# Fitting a minibinder to a rhodanese domain

The site on this rhodanese domain-containing protein from Bacteroidota posed a mixed chemical problem. Exposed isoleucines sat among arginines, a lysine and glutamines, so a binder had to cover a greasy patch while leaving its charged and polar neighbours with partners or access to water.

Target sequence: MISGISEAKLKDWEQAQKPFQLIDVREADERVAHNIGGDWIPLGEIIRRREEISREIPVVFYCRKGIRSQIAIQRLLGTGQFNSDLLFNLTGGIGEG

Starting binder, 84 residues: DNNVSEDAMEELANDVWTKLQEKDPAAFQAMFAALEAGEDPDSPEMQRHARTLLKVSPRFARFVREKGNGPRRFFEFMNKLMQQ

The two are predicted to dock like this:
């Protein structure tokens, strides 16, 4: 089961200064138009660039509606290199923004 | 009306993903593997997955009732997402 996190809870993490990595898995045009920050690693590049993804702190993946970030997490878990307790989907994504 | 927006398809996919993972993790893993492999949306394997989705996702069931070739359209959309 992939863990979800709400945008409100993510704000709580920021206010508490909890260390985490944020990853946008959307395409370039979406990134340029609007985003909430973090590292930009498109879904199709997630496996090739997995060394850029922390294995030691929580990692939150986001996209427009949530499905692409869940696919990204499933692919990373399939490598056997990531702890499912540290990978989070931003529930509902960030919309069309 | 047979038109379905990309947003509506993503929302349906999100529901399917969540419901299948929760209710039948083994079927979820099998479906995910088939999608990763680019399995033909009309194959017997994908037809079996469609039957499972009808049971676990009321949104999927409604989609299939309201849209022609619903299972094929859904899996074609998923294949497109997986090929990014």
């Amino acid at each position: 089961m992939i863990s979800g996190i709400s945008e409100a809870k993510l704000k709580d993490w920021e206010q508490a200064q909890k260390p985490f990595q944020l990853i946008d898995v959307r395409e370039a045009d979406e990134r340029v138009a609007h985003n909430i920050g973090g590292d930009w690693i498109p879904l199709g590049e997630i496996i090739r660039r997995r060394e850029e993804i922390s294995r030691e702190i929580p990692v939150v993946f986001y996209c427009r509606k949530g499905i692409r970030s869940q696919i990204a997490i499933q692919r990373l878990l399939g490598t056997g290199q990531f702890n499912s307790d540290l990978l989070f989907n931003l529930t509902g994504g960030i919309g069309e923004g | 009306d047979n038109n379905v927006s990309e947003d509506a398809m993503e929302e349906l996919a999100n529901d399917v993903w969540t419901k299948l993972q929760e209710k039948d993790p083994a079927a979820f893993q099998a479906m995910f593997a088939a999608l990763e492999a680019g399995e033909d949306p009309d194959s017997p394997e994908m037809q079996r997955h469609a039957r499972t989705l009808l049971k676990v996702s009321p949104r999927f069931a409604r989609f299939v009732r309201e849209k022609g070739n619903g299972p094929r359209r859904f899996f074609e959309f998923m294949n497109k997402l997986m090929q990014q």

Binder helix 1 initially ran past target Arg64, Lys65, Ile67 and Gln70. Helix 2 met target Gln74 and Arg75, and helix 5 lay against target Ile67 and Ile71. All structures and binding outcomes here were computed, not measured. Each round applied script-chosen edits to the working design, the best one so far. Residues belong to the binder unless marked as the target's.

## Round 1: A13I/Q84Y

Ala13 in helix 1 rested on target Ile67, while the terminal Gln84 grazed target Glu27, Leu43, Gly44 and Arg68. Predicted binding was reduced. Ile13 kept its partner and Tyr84 made firmer contacts, but Glu11 lost its salt bridge to target Lys65. The added bulk may have shifted helix 1.

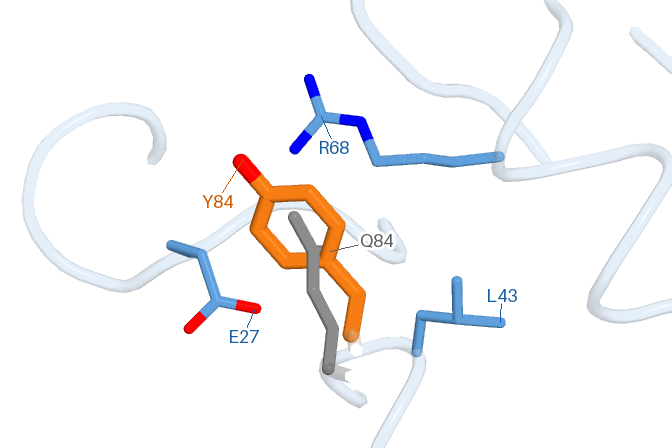
Q84Y near target Glu27, Leu43 and Arg68, with the old side chain gray, the new one orange and target residues blue. These views use one predicted model apiece and draw its polar contacts as dashes; only those that persist from model to model count as bonds in the text.

## Round 2: F32H/Q84Y

Phe32 in helix 2 lay against target Gln74, and Gln84 was only loosely engaged. The pair was predicted to weaken binding. His32 scarcely reached its partner, although Tyr84 settled on target Glu27 and Leu43. Extra contact at the terminus apparently could not make up for poorer packing along helix 2.

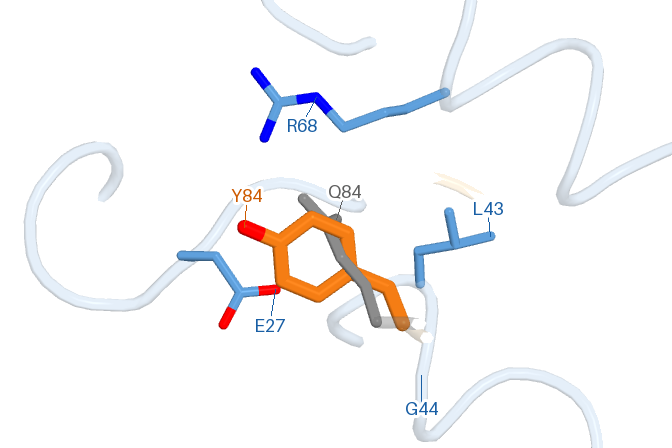
Q84Y beside target Glu27, Leu43, Gly44 and Arg68.

## Round 3: E10Y/Q21E

In helix 1, Glu10 formed a salt bridge with target Arg64 and touched target Lys65 and Ile67. Gln21 brushed the target's N-terminus, Gln70 and Gln74. Predicted binding was essentially unchanged, and the edits were not kept. Tyr10 hydrogen-bonded to target Arg64, and Glu21 to target Gln74 and the backbone of target Met1 and Ile2. These bonds may have offset the lost charge pairing.

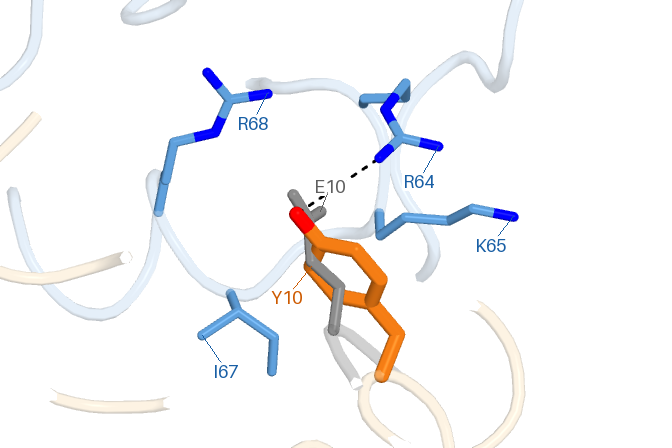
E10Y with target Arg64, Lys65, Ile67 and Arg68.

## Round 4: E10A/Q84M

Glu10 paired with target Arg64, while Gln84 hovered near target Leu43. The edits were predicted to be very damaging. No reliable bound arrangement emerged, though alanine's inability to bond with the arginine offered a plausible cause.

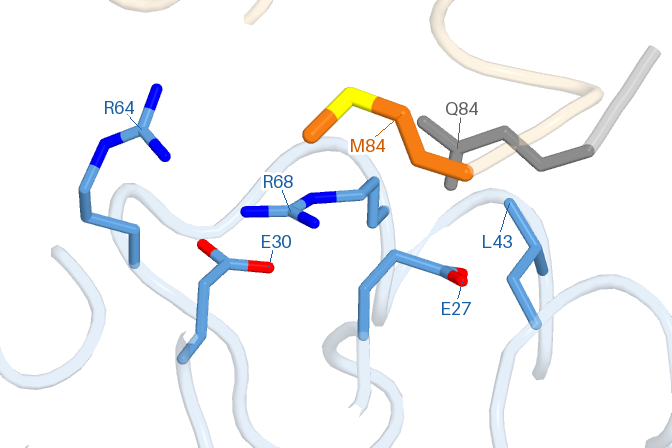
Q84M overlaid on the working design's pose, near target Glu27, Leu43 and Arg68.

## Round 5: D7N/E11Y

On helix 1, Asp7 paired with target Arg64 but sat near the like-charged target Glu96, and Glu11 paired with target Lys65. The combination was predicted to be harmful. Asn7 hydrogen-bonded to target Arg64 and Glu96, whereas Tyr11 hardly met the lysine. Losing two salt bridges probably outweighed the relief from repulsion.

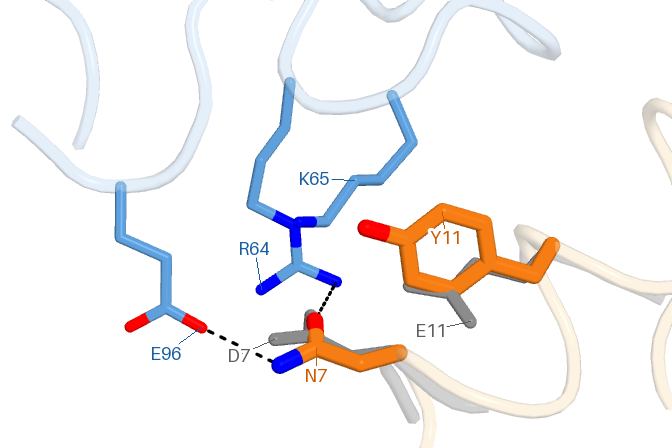
D7N/E11Y facing target Arg64, Lys65 and Glu96.

## Round 6: E6F/A13F

Glu6, early in helix 1, formed a salt bridge with target Arg64, and Ala13 touched target Ile67. Predicted binding was sharply reduced. Phe13 kept that contact, but Phe6 only skimmed the arginine, which also lost its bridge to Asp7. Lost charge and crowding could both have contributed.

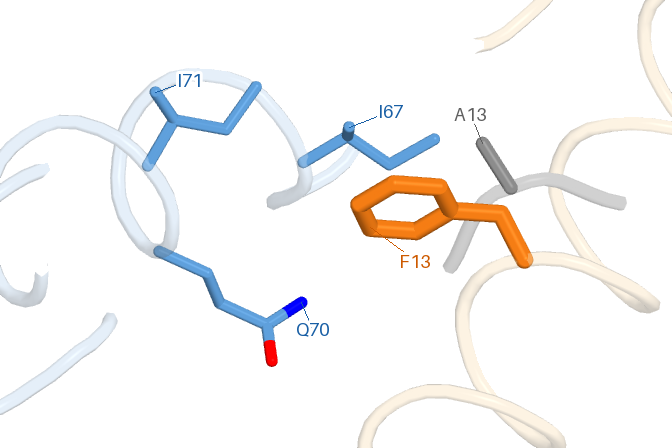
A13F beside target Ile67, Gln70 and Ile71.

## Round 7: W17F/L53I

Trp17 in helix 1 covered target Ile67, Gln70 and Ile71, while Leu53 in helix 3 had no lasting target contact. Predicted binding was improved, and this became the working design. Phe17 retained the same partners, and Phe32 now reached target Ile71. The smaller ring may have allowed a closer fit, though its effect was not separated from that of Ile53.

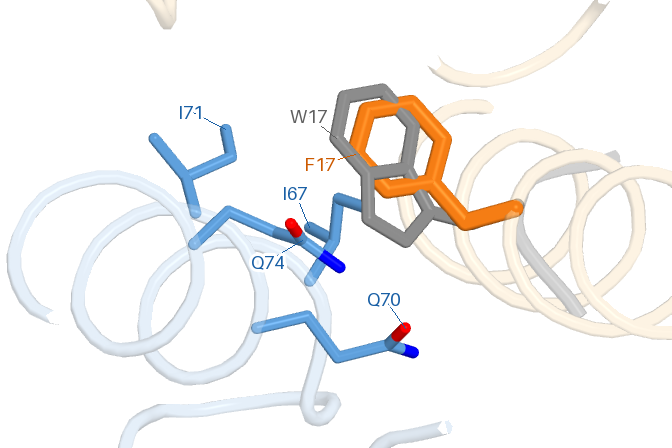
W17F with target Ile67, Gln70, Ile71 and Gln74.

## Round 8: N14Y/F28L

Asn14 in helix 1 touched target Gly66 and hydrogen-bonded to target Gln70 and the backbone of target Lys65. Phe28 in helix 2 leaned on target Gln74. These edits were predicted to weaken binding greatly, and the complex could not be modelled with confidence. Tyrosine was perhaps too large for a spot so near the target backbone.

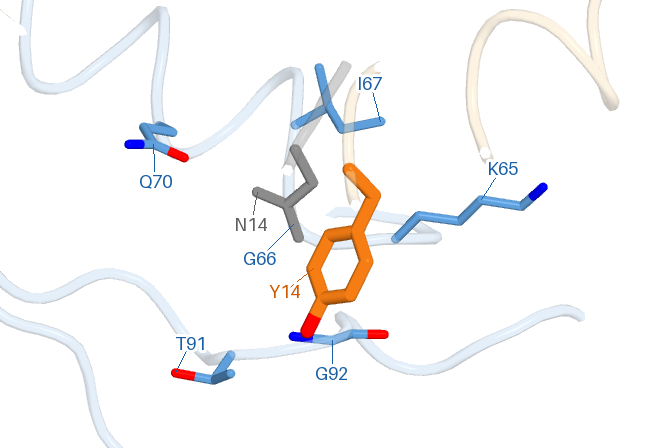
N14Y among target Lys65, Gly66, Ile67 and Gln70.

## Round 9: E45I/K67H

Neither Glu45 in helix 3 nor Lys67 in a binder loop touched the target consistently. The pair was predicted to be highly advantageous and was carried forward. Both new residues also stayed off the interface. Elsewhere, Thr18 and the Asn14 backbone gained hydrogen bonds to target Gln70, and Gln21 to the backbone of target Ile2, while Asn14 lost its bond to target Lys65. An indirect effect on the fold was possible, but direct contacts did not explain the gain.

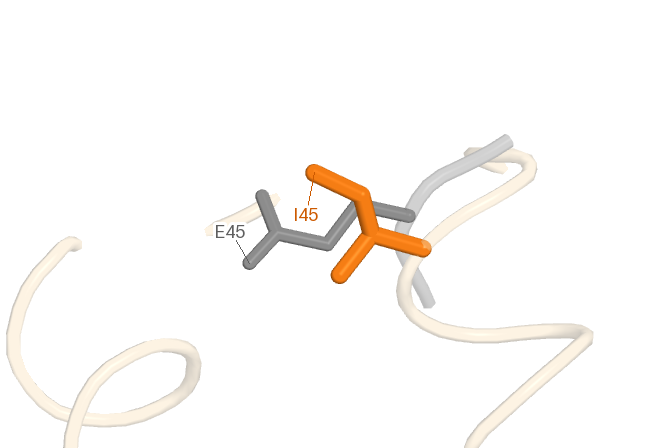
E45I, with no target residue near enough to draw.

## Round 10: E11R/N14Q

Glu11 paired with target Lys65, while Asn14 now bonded to target Gln70 and the backbone of target Ile67. Predicted binding was greatly reduced. Arg11 made no stable contact, and Gln14 lost the hydrogen bonds. The lysine likely repelled arginine, and an extra methylene may have misplaced the amide.

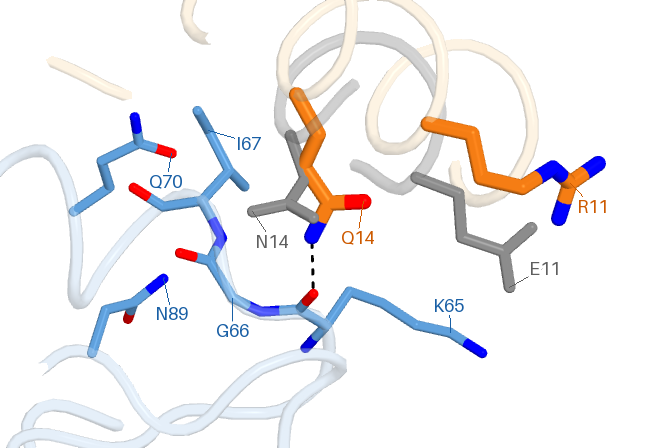
E11R/N14Q near target Lys65, Gly66, Ile67 and Gln70.

## Round 11: E10D/N14F

Glu10 by now bridged target Arg64 and Arg68, and Asn14 nestled against target Gly66 and Ile67. The change was predicted to be severely harmful and gave no trustworthy pose. Aspartate's shorter reach and phenylalanine's inability to replace the amide's hydrogen bonds were both possible causes.

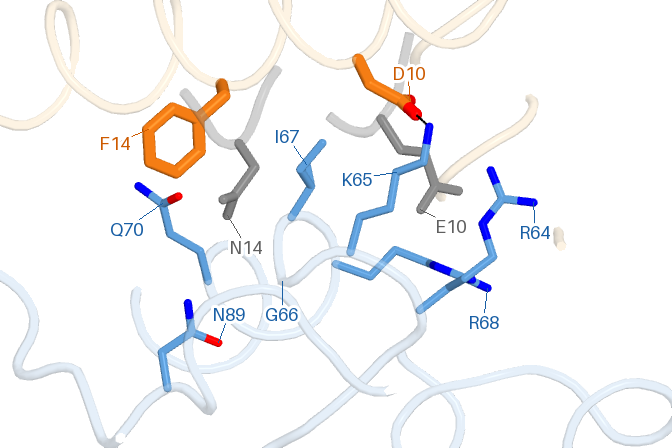
E10D/N14F with target Arg64, Gly66, Ile67, Arg68 and Gln70.

## Round 12: M78W/Q84E

Met78 in helix 5 grazed target Ile71. Gln84 rested on target Leu43, its backbone bonding to target Arg75. Predicted binding was much reduced. The binder's placement was too uncertain to show whether the bulky ring or the added charge was responsible.

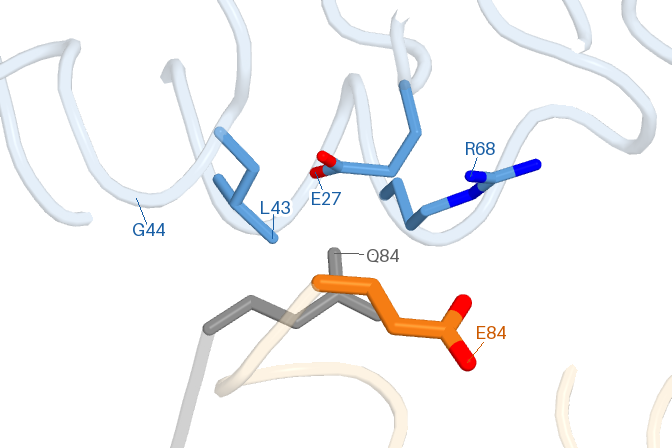
Q84E near target Glu27, Leu43, Gly44 and Arg68.

## Round 13: E10L/Q29E

Glu10 held target Arg64 and Arg68, whereas Gln29 in helix 2 just reached target Gln74. The edits were predicted to weaken binding substantially. No dependable structure resulted, but leucine would presumably have left those arginines short of a polar partner.

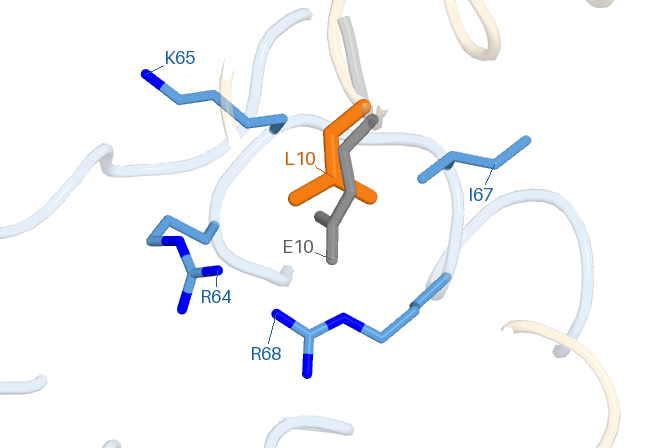
E10L overlaid on the working design's pose, with target Arg64, Lys65, Ile67 and Arg68.

## Round 14: F32N/L81K

Phe32 contacted target Ile71 and Gln74, and Leu81 in helix 5 covered target Ile67 and Ile71. This pair was predicted to be highly damaging. The bound geometry remained unresolved, but polar side chains probably made poor cover for the isoleucines.

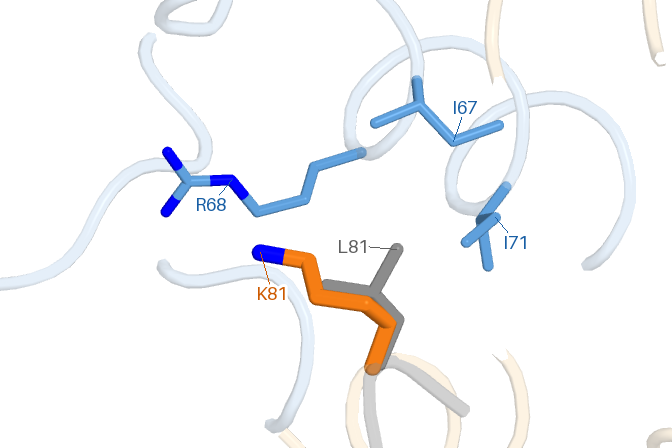
L81K overlaid on the working design's pose, with target Ile67, Arg68 and Ile71.

## Round 15: E11L/A13P

Glu11 was paired with target Lys65, and Ala13 sat on target Ile67. Predicted binding was steeply reduced. Pro13 kept its contact, but Leu11 disengaged and Asp7 lost its bridge to target Arg64. Proline, which lacks a backbone NH, may have distorted helix 1 and compounded the loss of charge.

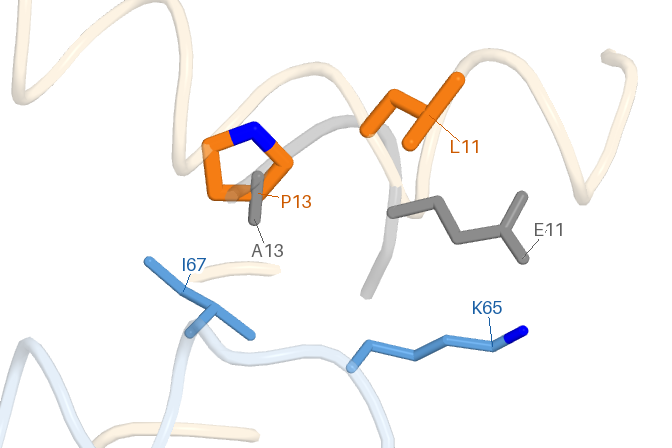
E11L/A13P beside target Lys65 and Ile67.

## Round 16: F28V/F32I

Both phenylalanines lay against target Gln74, with Phe32 also on target Ile71. Replacing them was predicted to be very harmful. Val28 and Ile32 still met the glutamine, but neither Ile32 nor Phe17 packed against target Ile71. The rings may have supported an aromatic cluster that shorter, branched side chains could not maintain.

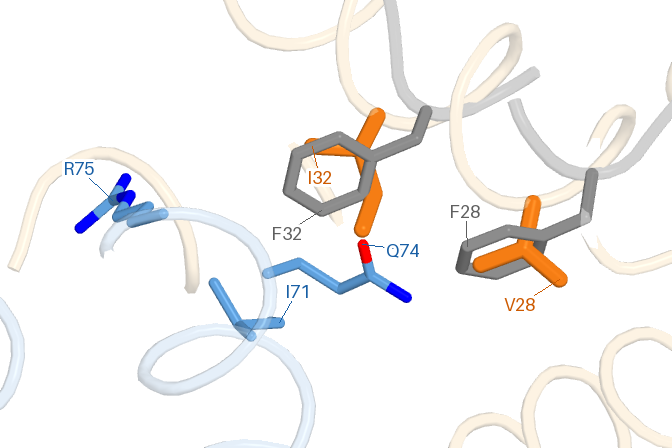
F28V/F32I facing target Ile71, Gln74 and Arg75.

## Round 17: E6D/E11D

Glu6 now only brushed target Arg64, while Glu11 both lay along target Lys65 and paired with its charge. The shorter acids were predicted to weaken binding. Asp6 remained peripheral, and Asp11 kept the salt bridge without the packing. Thr18 also lost its bond to target Gln70. Length seemed to matter alongside charge.

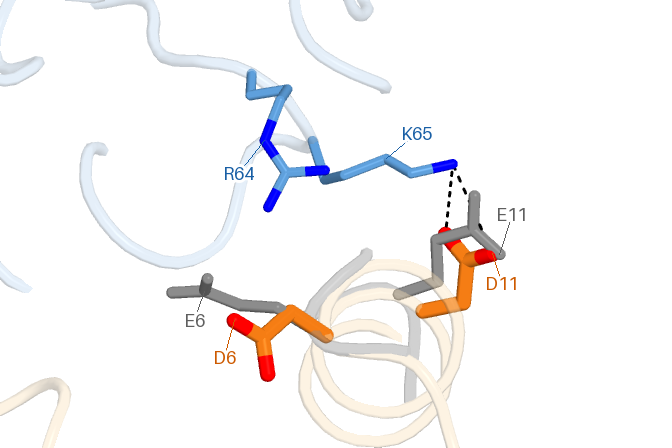
E6D/E11D with target Arg64 and Lys65.

## Round 18: E10G/F32Y

Glu10 linked target Arg64 and Arg68, and Phe32 spanned target Ile71 and Gln74. A large reduction in predicted binding followed. Gly10 lost both bridges, while Tyr32 and Phe17 came off the isoleucine. Glycine may also have loosened helix 1.

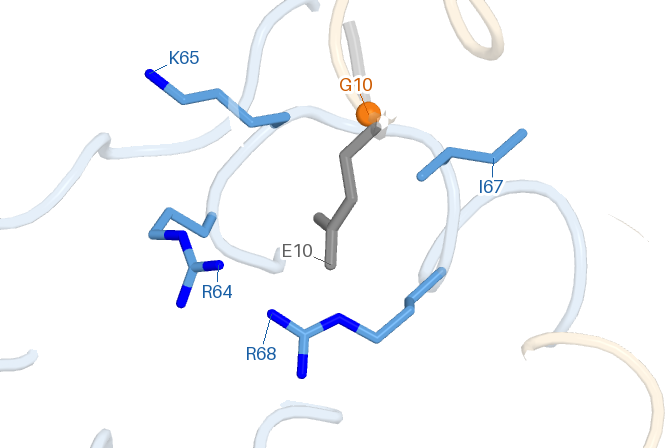
E10G near target Arg64, Lys65, Ile67 and Arg68.

## Round 19: E10D/Q84T

Glu10 engaged target Arg64 and Arg68, and Gln84 met target Leu43 and Arg75. The edits were predicted to be strongly damaging. Asp10 bridged only target Arg64, and Thr84 made just glancing contacts. Aspartate was probably too short to serve both arginines.

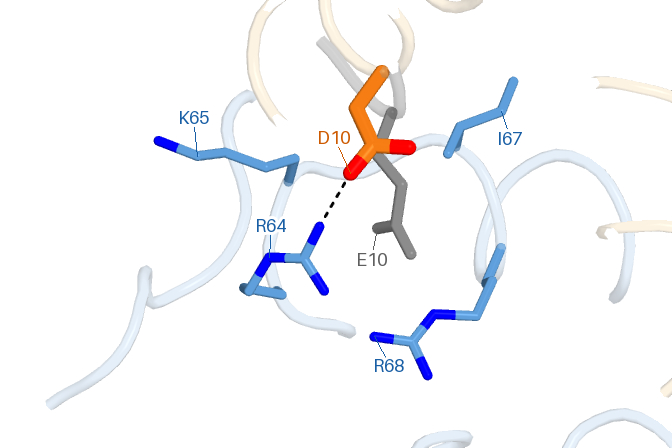
E10D beside target Arg64, Lys65, Ile67 and Arg68.

## What the target wants from a binder

The best design carried W17F/E45I/L53I/K67H, from rounds 7 and 9. Its predicted binding was greatly improved over the start, and its interface was modelled with confidence.

Final sequence: DNNVSEDAMEELANDVFTKLQEKDPAAFQAMFAALEAGEDPDSPIMQRHARTILKVSPRFARFVREHGNGPRRFFEFMNKLMQQ

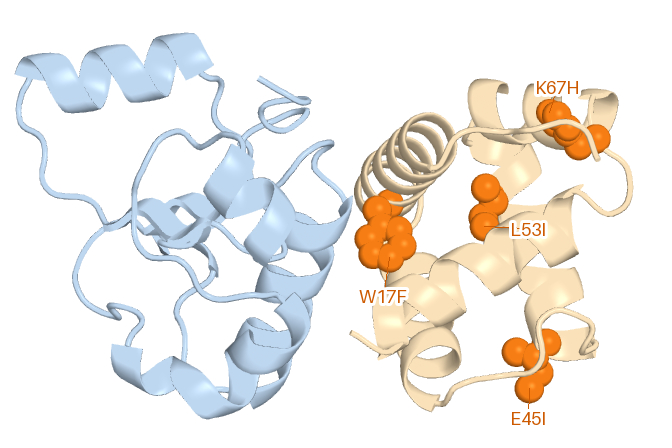
The final complex, with the target pale blue, the binder pale orange and side chains changed from the start as orange spheres.

Because edits came in pairs, preferences at single positions remained inferences. The predictions favored acids at binder positions 7, 10 and 11, facing target Arg64, Lys65 and Arg68, with glutamate's reach at the last two. Tyrosine at 10, which kept a hydrogen bond, was tolerated alongside Q21E.

Over target Ile67, Ile71 and Gln74, they favored a small Ala13, phenylalanines at 17, 28 and 32, and a nonpolar Leu81, beside the unedited Met82. A compact Asn14 suited the target backbone and joined Thr18 and Gln21 in bonding to target Gln70. No pair that replaced Gln84 helped, while Ile45 with His67 was favored without steady target contact.

The predictions argued against stripping or shortening the central acids, enlarging positions 13 or 14, putting proline or glycine into helix 1, and placing polar side chains over the target's isoleucines.